# A nanobody against a response regulator receiver domain

The target is a response regulator receiver domain protein from Acetobacteraceae, and the sequence used may be just one domain of it.

Target sequence: MVAHLPDDDTQPTILVVEDETVVRMVTVAMLEDMGFRAEEAANANAAIACLNPARGRPRAVLLDINVPGAQGRDMVSEIRAVWPDLPVVIASGADPEELRLRFRGRQQIDILPKPYANAELRDALGRLGL

Starting nanobody (VHH, 117 residues): QVQLQESGGGLVQAGGSLRLSCAASGSLSGFDIVGWYRQAPGKQRELVAVIYRGRTKYADSVKGRFTISRDNAKNTVYLQMDSLRPEDTAVYYCNAIPAPSLDDQYWGQGTQVTVSS

Here is the predicted structure of the unmutated complex.
């Protein structure tokens, strides 16, 4: 008898929002090694389009807040207008203290300083229940 | 430590072809990401093509004209450049990354490609 791998419904999807192709490709590989599927967006508008309810709810968003089209926007609020409690990992090279203050009081948010390795990404997702 | 050396650049007429090579001083088998970047005078360095775990991606400006490949037995990365345009004129750099960290990127010294009209 051939053992079945888990079917597609057991692999949660992470939406990766990152404009730098190499960074995004590396991040997708990290997520796939952890057992996730990944969907990709290279800018703010593409990210919101990926969140369309007809496409299904991702398990979380890994968001670079500096992608094209994101400046001056509250991307977390826009994401949560579609999916109110969707966990978000904020990936950024900015000072973590500034990011912590910027997102203070928001639930299900984790800050992941760039550059990050596999273990740091895994830990950030784990803190959000994944 | 890996050192990368590009070769195969030169002067070519528009519509012509070149094949760039990037020889590594050690094994590339530990590098998940290998690629080519280019930099024209006065411009930022930009991604041209990358191989990542058997997947390839290309800059839109080169899709259908350039092909990246790697030969692990020869520790070499190639960029086949067809249908060259004057806009492809740049210094081309080889890049290798022992993912998942981007901090340990390796760069070659570059090879000049000049496409004349």
């Amino acid at each position: 008898m051939v053992a079945h791998l888990p079917d597609d419904d057991t692999q949660p999807t992470i939406l990766v929002v990152e404009d730098e192709t190499v960074v995004r490709m590396v991040t997708v590989a990290m997520l796939e090694d952890m057992g996730f599927r990944a969907e990709e967006a290279a800018n703010a508008n593409a990210a919101i389009a990926c969140l369309n309810p007809a496409r299904g709810r991702p398990r979380a968003v890994l968001l670079d807040i500096n992608v094209p089209g994101a400046q001056g926007r509250d991307m977390v609020s826009e994401i949560r207008a579609v999916w109110p409690d969707l966990p978000v990992v904020i990936a950024s090279g900015a000072d973590p203290e500034e990011l912590r203050l910027r997102f203070r009081g928001r639930q299900q948010i984790d800050i992941l300083p760039k550059p990050y390795a596999n273990a740091e990404l895994r830990d950030a997702l784990g803190r959000l229940g994944l | 430590q890996v050192q990368l050396q590009e070769s195969g650049g030169g002067l070519v007429q528009a519509g012509g072809s070149l094949r760039l090579s990037c020889a590594a001083s050690g094994s590339l088998s530990g590098f998940d990401i290998v690629g080519w970047y280019r930099q024209a005078p006065g411009k930022q360095r930009e991604l041209v093509a990358v191989i990542y775990r058997g997947r390839t991606k290309y800059a839109d400006s080169v899709k259908g004209r350039f092909t990246i490949s790697r030969d692990n037995a020869k520790n070499t990365v190639y960029l086949q450049m067809d249908s060259l345009r004057p806009e492809d004129t740049a210094v081309y750099y080889c890049n290798a990354i022992p993912a998942p960290s981007l901090d340990d990127q390796y760069w070659g010294q570059g090879t000049q490609v000049t496409v004349s009209s």

Residues are numbered sequentially along each chain, not by an antibody scheme. Nothing here is measured in a lab: structures and effects alike are computed predictions.

The site is mainly a helical stretch of the target, from Thr21 to Asp33. Val22, Val23, Met25, Val26 and Ala29 form a nonpolar face, with the acidic Glu32 and Asp33 at one end. The nanobody meets it with all three CDR loops and framework residue Leu47. Each candidate is built on the baseline, the best design so far, and compared with it.

## CDR3 beside the target's Pro115

The first candidate is Asp103→Gln. Predicted call: essentially no effect on binding. The binder's Asp103 rests against the target's Pro115, and the longer, neutral glutamine does the same. Proline offers no charge to pair with, which may be why the acid is dispensable. The starting design remains the baseline.

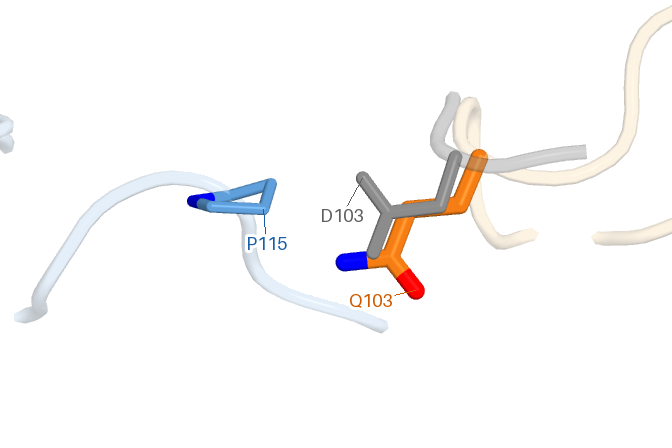
Asp103→Gln beside the target's Pro115, with the old side chain in gray, the new one in orange and target residues in blue. Here and below, any dashes link polar atoms that lie close in one sampled model; only those that persist from model to model count as bonds in the text.

## CDR2 along the helix

For Tyr52→Phe, the prediction is no real change from the baseline. The binder's Tyr52 lies on the target's Met25, Val26 and Ala29 and hydrogen-bonds to the Ala29 backbone. Phenylalanine lacks the hydroxyl and keeps only the packing on Met25 and Ala29, so the hydrogen bond appears to contribute little. Tyrosine stays.

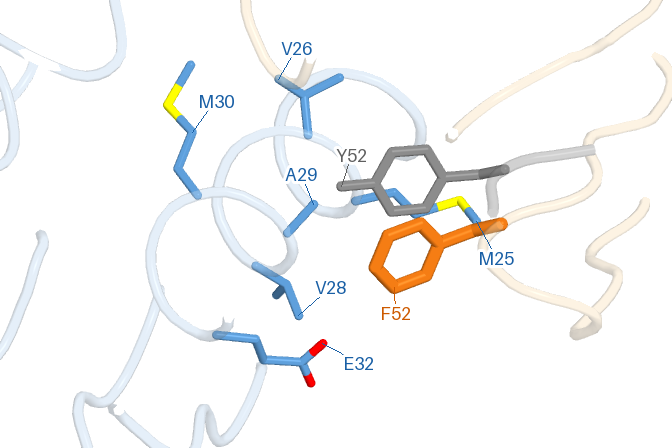
Tyr52→Phe among target residues including Met25, Val26 and Ala29.

Tyr52→Phe + Lys57→Gly likely leaves complex formation unaffected. Here the phenylalanine covers the target's Met25, Val26 and Ala29. The binder's Lys57 lies along Thr21 and Met25, close to the like charge of the target's Arg24, whereas glycine only grazes Thr21 and Met25. Lost packing and relieved repulsion may cancel, or both may be minor. Neither substitution is kept.

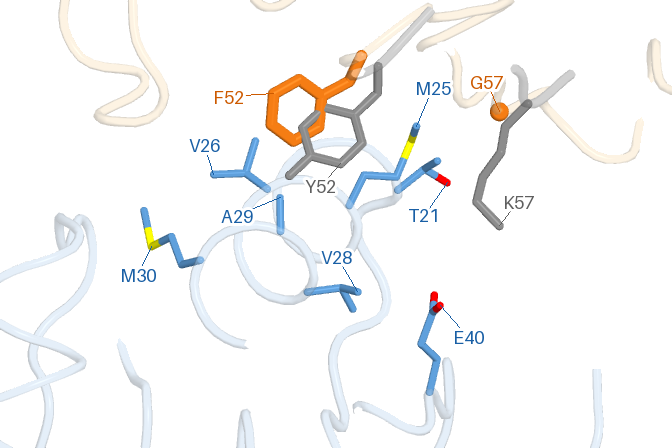
Tyr52→Phe + Lys57→Gly, with target residues including Thr21, Met25, Val26, Ala29 and Glu40.

The Tyr52→Leu change seems to do nothing to predicted binding. Leucine gives up the hydrogen bond and the contact with the target's Val26, but still sits on Met25 and Ala29. An aromatic ring is apparently optional when a nonpolar side chain covers that patch. The baseline is unchanged.

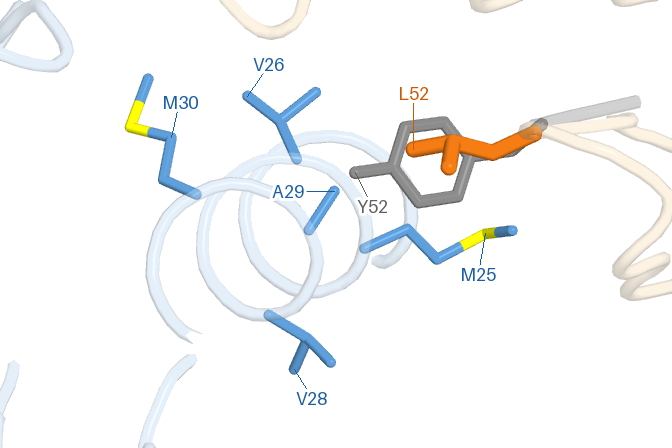
Tyr52→Leu facing the target's Met25, Val26 and Ala29.

Introduced into this binder, Val50→Leu + Leu102→Asn is a predicted setback for binding. In the baseline, Val50 in CDR2 contacts the target's Met25, and Leu102 in CDR3 contacts Val23. The candidate cannot be placed reliably on the target, so its contacts are unknown. Leucine may crowd Met25, or the polar asparagine may suit Val23 poorly, but the effects cannot be separated. Both are dropped.

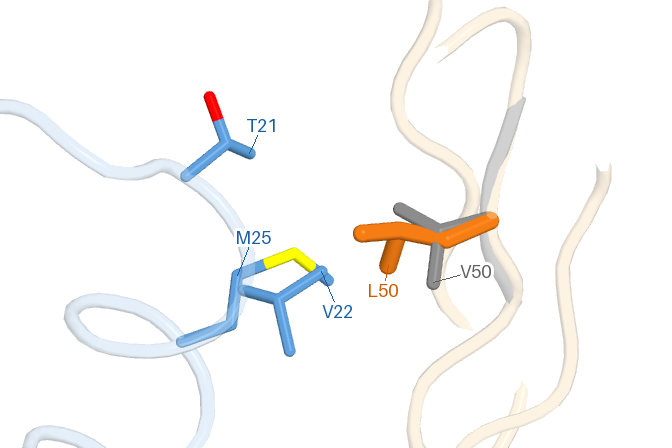
Val50→Leu laid onto the earlier design's pose, near the target's Thr21, Val22 and Met25.

Consequence of Tyr52→Pro + Lys57→Thr: greatly weakened binding in the prediction, with no dependable pose. Both original side chains lean on the target's Met25. Proline offers less reach than phenylalanine or leucine and restricts the backbone, so it could distort CDR2. It is the more plausible cause, since position 57 tolerates glycine, though threonine is not tested alone. The pair is set aside.

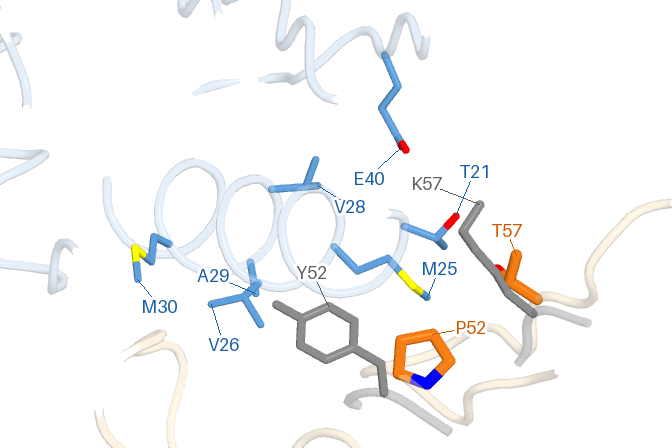
Tyr52→Pro + Lys57→Thr, with target residues including Thr21, Met25, Val26 and Ala29.

## CDR2 and the acidic end of the helix

Next is Val50→Asp + Arg53→Tyr. Predicted call: binding is sharply reduced, and the arrangement of the complex becomes uncertain. Aspartate would put a charge where the binder's Val50 meets the target's nonpolar Met25. Tyrosine cannot reproduce the salt bridge from the binder's Arg53 to Asp33, even if it could replace the packing on Ala29. Either could account for the loss, and neither is retained.

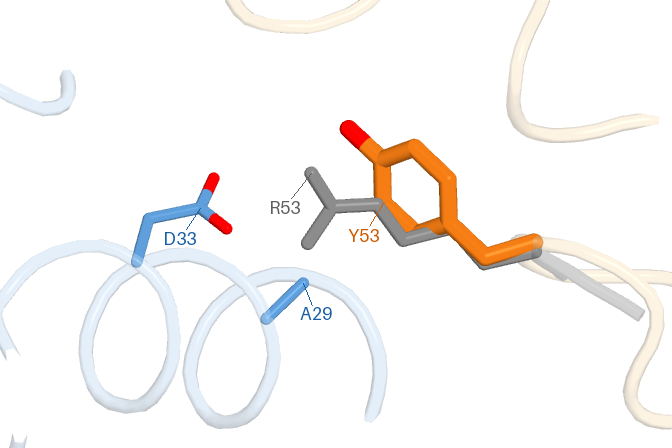
Arg53→Tyr laid onto the earlier design's pose, beside the target's Ala29 and Asp33.

With Tyr52→Lys + Arg53→Lys, the prediction is a large regression from the baseline, and no trustworthy pose emerges. Lysine at 52 would bring a charge onto the target's Met25, Val26 and Ala29. Lysine at 53 stays positive for Asp33 but lacks arginine's broad guanidinium group. The charge on the nonpolar patch is a reasonable suspect, although the pair does not isolate it. The baseline stands.

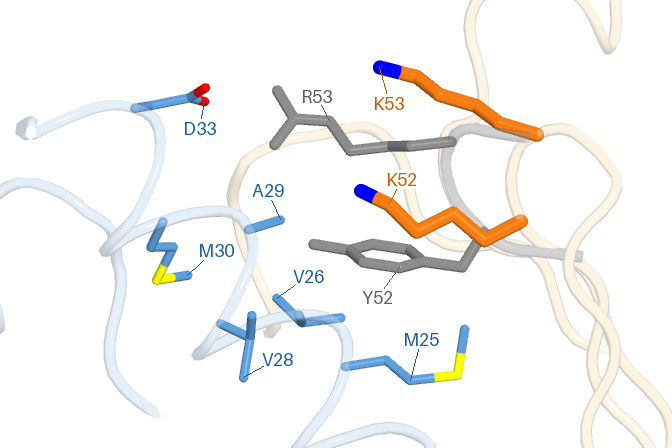
Tyr52→Lys + Arg53→Lys, with target residues including Met25, Val26, Ala29 and Asp33.

Arg55→Tyr likely disfavors complex formation, and strongly. The binder's Arg55 forms a salt bridge with the target's Glu32, which a neutral tyrosine cannot do, and the candidate has no well-defined position on the target. As a lone substitution, it points directly to Arg55, probably through that charge pair. Arginine stays.

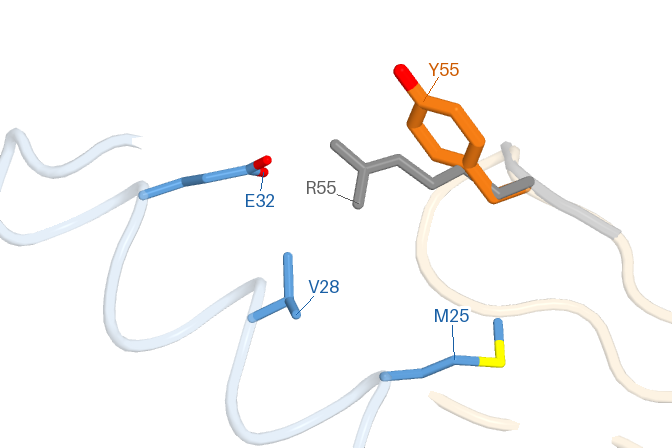
Arg55→Tyr laid onto the earlier design's pose, near the target's Met25, Val28 and Glu32.

## Contacts in CDR1, CDR2 and CDR3

The Asp103→Asn change in CDR3 seems to make no difference to predicted binding. Asparagine has nearly the shape of aspartate without the charge, and it only brushes the target's Pro115. Together with the glutamine result, this suggests that neither the charge nor close packing matters much here. The baseline keeps aspartate.

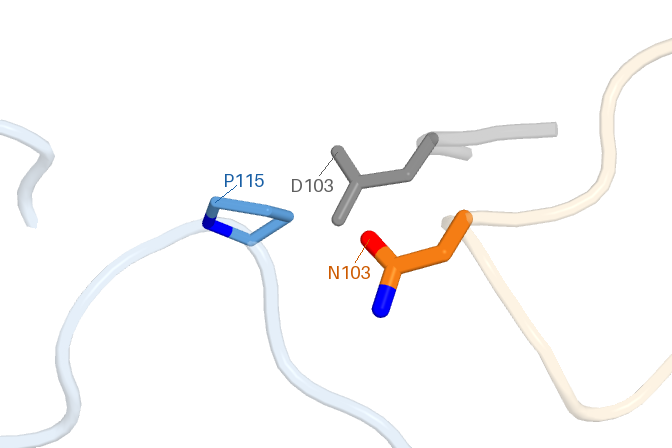
Asp103→Asn next to the target's Pro115.

Introduced into this binder, Ile33→Gln + Arg55→Phe is a major predicted setback, leaving no reliable pose. The binder's Ile33, in CDR1, sits against the target's Val22 and Val26, where a polar amide would be a poor match. Phenylalanine at 55 cannot form the salt bridge to Glu32. Because tyrosine at 55 causes a large drop by itself, this result says little about position 33. Both are discarded.

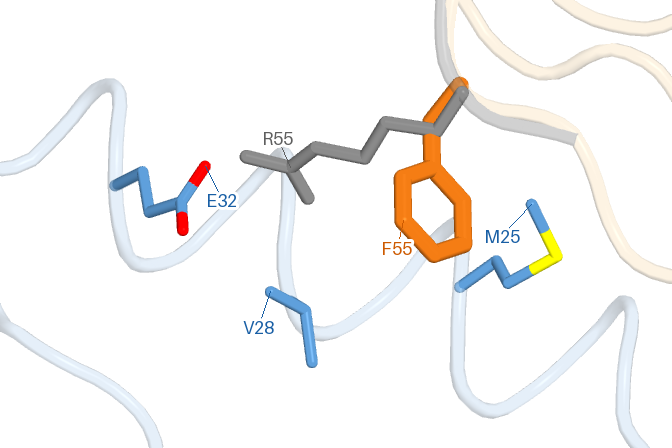
Arg55→Phe laid onto the earlier design's pose, with the target's Met25, Val28 and Glu32.

Consequence of Arg55→Leu: weakened predicted binding, again without a settled pose. The drop is smaller than with tyrosine, for reasons the contacts do not reveal. An aliphatic and an aromatic replacement both lose ground, which supports the inference that the target's Glu32 needs a positive partner. Arg55 is retained.

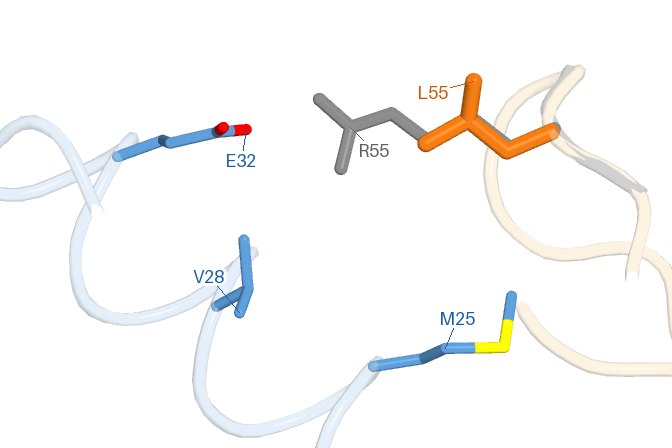
Arg55→Leu laid onto the earlier design's pose, near the target's Met25, Val28 and Glu32.

The next candidate is Asp103→Tyr. Predicted call: binding stays about the same. Where the binder's aspartate meets only the target's Pro115, tyrosine spreads over Pro115, Tyr116, Ala117 and Glu120, with hydrogen bonds to the Pro115 backbone and to Glu120. The contacts do not explain why this brings no gain. A larger footprint need not make a better design, and tyrosine is not adopted.

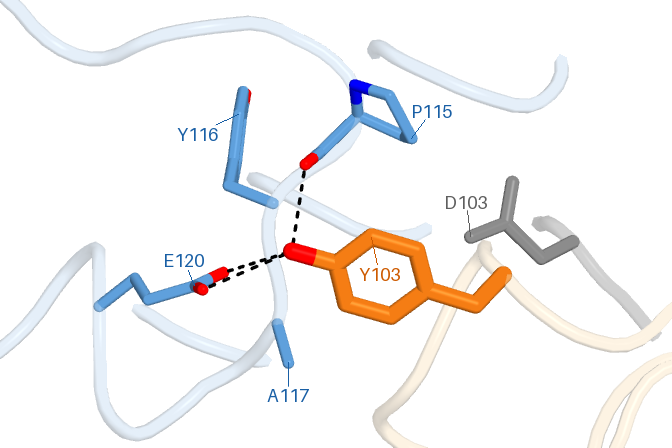
Asp103→Tyr with the target's Pro115, Tyr116, Ala117 and Glu120.

For Tyr52→Trp + Ala99→Asp, the prediction is a steep regression from the baseline, with the pose unresolved. Tryptophan may be too bulky for the space over the target's Met25, Val26 and Ala29 that accepts tyrosine, phenylalanine and leucine. The binder's Ala99 has no lasting target contact, but a charge there could disturb CDR3. The cause remains open, and neither substitution is kept.

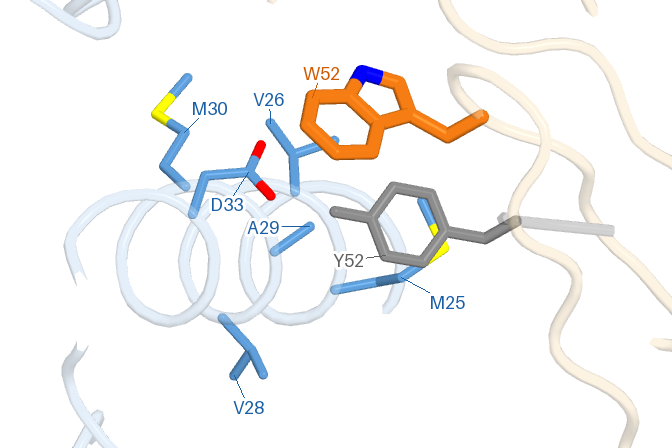
Tyr52→Trp among target residues including Met25, Val26, Ala29 and Met30.

## The middle of CDR3

Pro100→Ser likely favors complex formation, and by a large margin. The binder's Pro100 rests on the target's Met30, while serine makes no consistent contact at all. Nearby, however, the binder's Leu102 gains packing on Val22. Removing proline's backbone constraint may let CDR3 settle better onto the nonpolar face, outweighing the lost contact. This candidate becomes the baseline, carrying Ser100 forward.

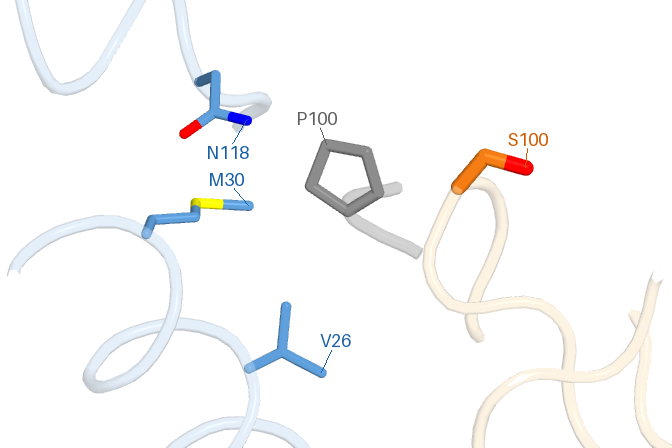
Pro100→Ser near the target's Val26, Met30 and Asn118.

## The loops around Val22 and Met25

On the Ser100 baseline, the Arg55→Thr + Thr56→Arg change seems to hurt predicted binding badly, and the pose becomes unreliable. Threonine at 55 cannot form the salt bridge to the target's Glu32. The arginine moves to position 56, where the original threonine only skims Met25. A positive charge one residue along evidently does not rescue the design, and it may add a problem of its own. Both are dropped.

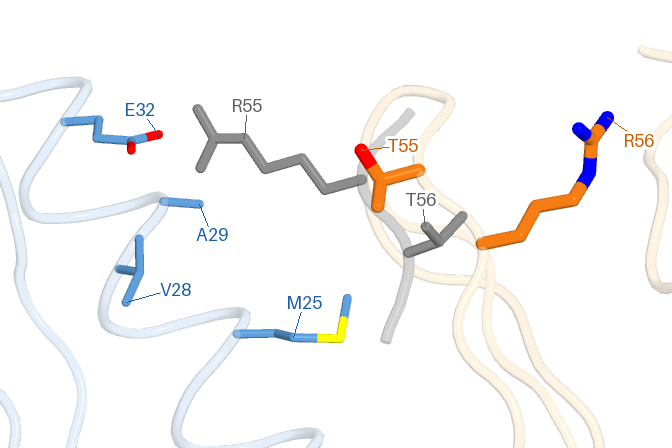
Arg55→Thr + Thr56→Arg with the target's Met25, Val28, Ala29 and Glu32.

Introduced into this binder, Ile97→Gln + Ser101→Asn is a predicted improvement for binding. Both positions are in CDR3. Glutamine at 97 grazes the target's Val22 just as isoleucine does, and neither serine nor asparagine at 101 holds a target contact. These contacts do not explain the gain. An effect on loop shape is possible, but neither substitution can be credited alone. Both join Ser100 in the new baseline.

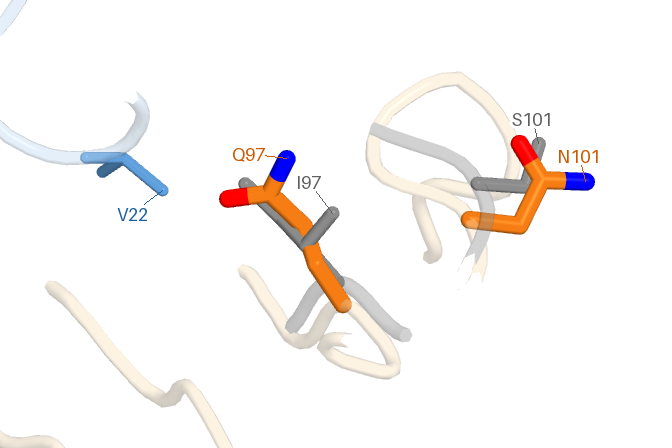
Ile97→Gln + Ser101→Asn with the target's Val22.

Consequence of Ile33→Val: preserved binding, as predicted. The binder's isoleucine packs against the target's Val22 and Val26, whereas the shorter valine only lightly meets Val22, Met25 and Val26. Meanwhile the binder's Val50 gains packing on Val22 and its Asp103 on Pro115, which may offset the looser fit. The baseline keeps Ile33.

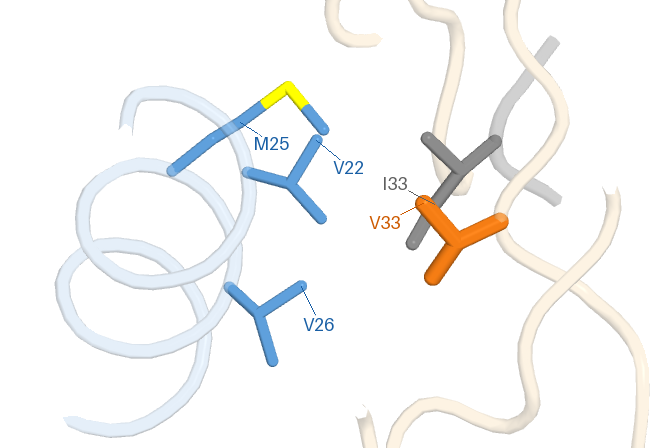
Ile33→Val beside the target's Val22, Met25 and Val26.

## The complex as a whole

The best design carries Ile97→Gln + Pro100→Ser + Ser101→Asn, all in CDR3. It is predicted to bind far better than the starting nanobody, although its modelled interface is only moderately confident.

Final sequence: QVQLQESGGGLVQAGGSLRLSCAASGSLSGFDIVGWYRQAPGKQRELVAVIYRGRTKYADSVKGRFTISRDNAKNTVYLQMDSLRPEDTAVYYCNAQPASNLDDQYWGQGTQVTVSS

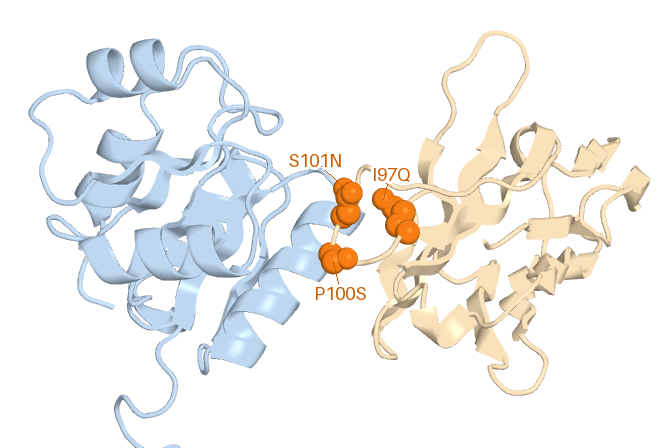
The whole final complex, with the target in pale blue, the binder in pale orange and the side chains that differ from the start as orange spheres.

The predictions favor nonpolar cover for the helix face. In the final model, the binder's Ile33 meets the target's Val22 and Val26, Leu47 meets Thr21, and Val50 meets Met25. Tyr52 covers Met25, Val26 and Ala29, and Leu102 spans Val22, Val23 and Val26. Valine is tolerated at 33, as are phenylalanine and leucine at 52.

At the acidic end, they favor positive partners: the binder's Arg55 for Glu32 and Arg53 for Asp33. The evidence is firmest for Arg55, since single replacements reduce predicted binding. The binder's Lys57 lies on Thr21 and Met25 and also pairs with Glu40 in the final model, though it remains near Arg24 and glycine is tolerated there alongside Phe52.

In CDR3, the predictions favor serine over proline at 100, with Gln97 and Asn101 as a pair, perhaps for loop shape. Position 103 accepts varied side chains without benefit. The clearest thing to avoid is losing Arg55. On the weaker evidence of paired substitutions, the predictions also argue against leucine or aspartate at 50, against proline, lysine or tryptophan at 52, and against a polar residue at 102.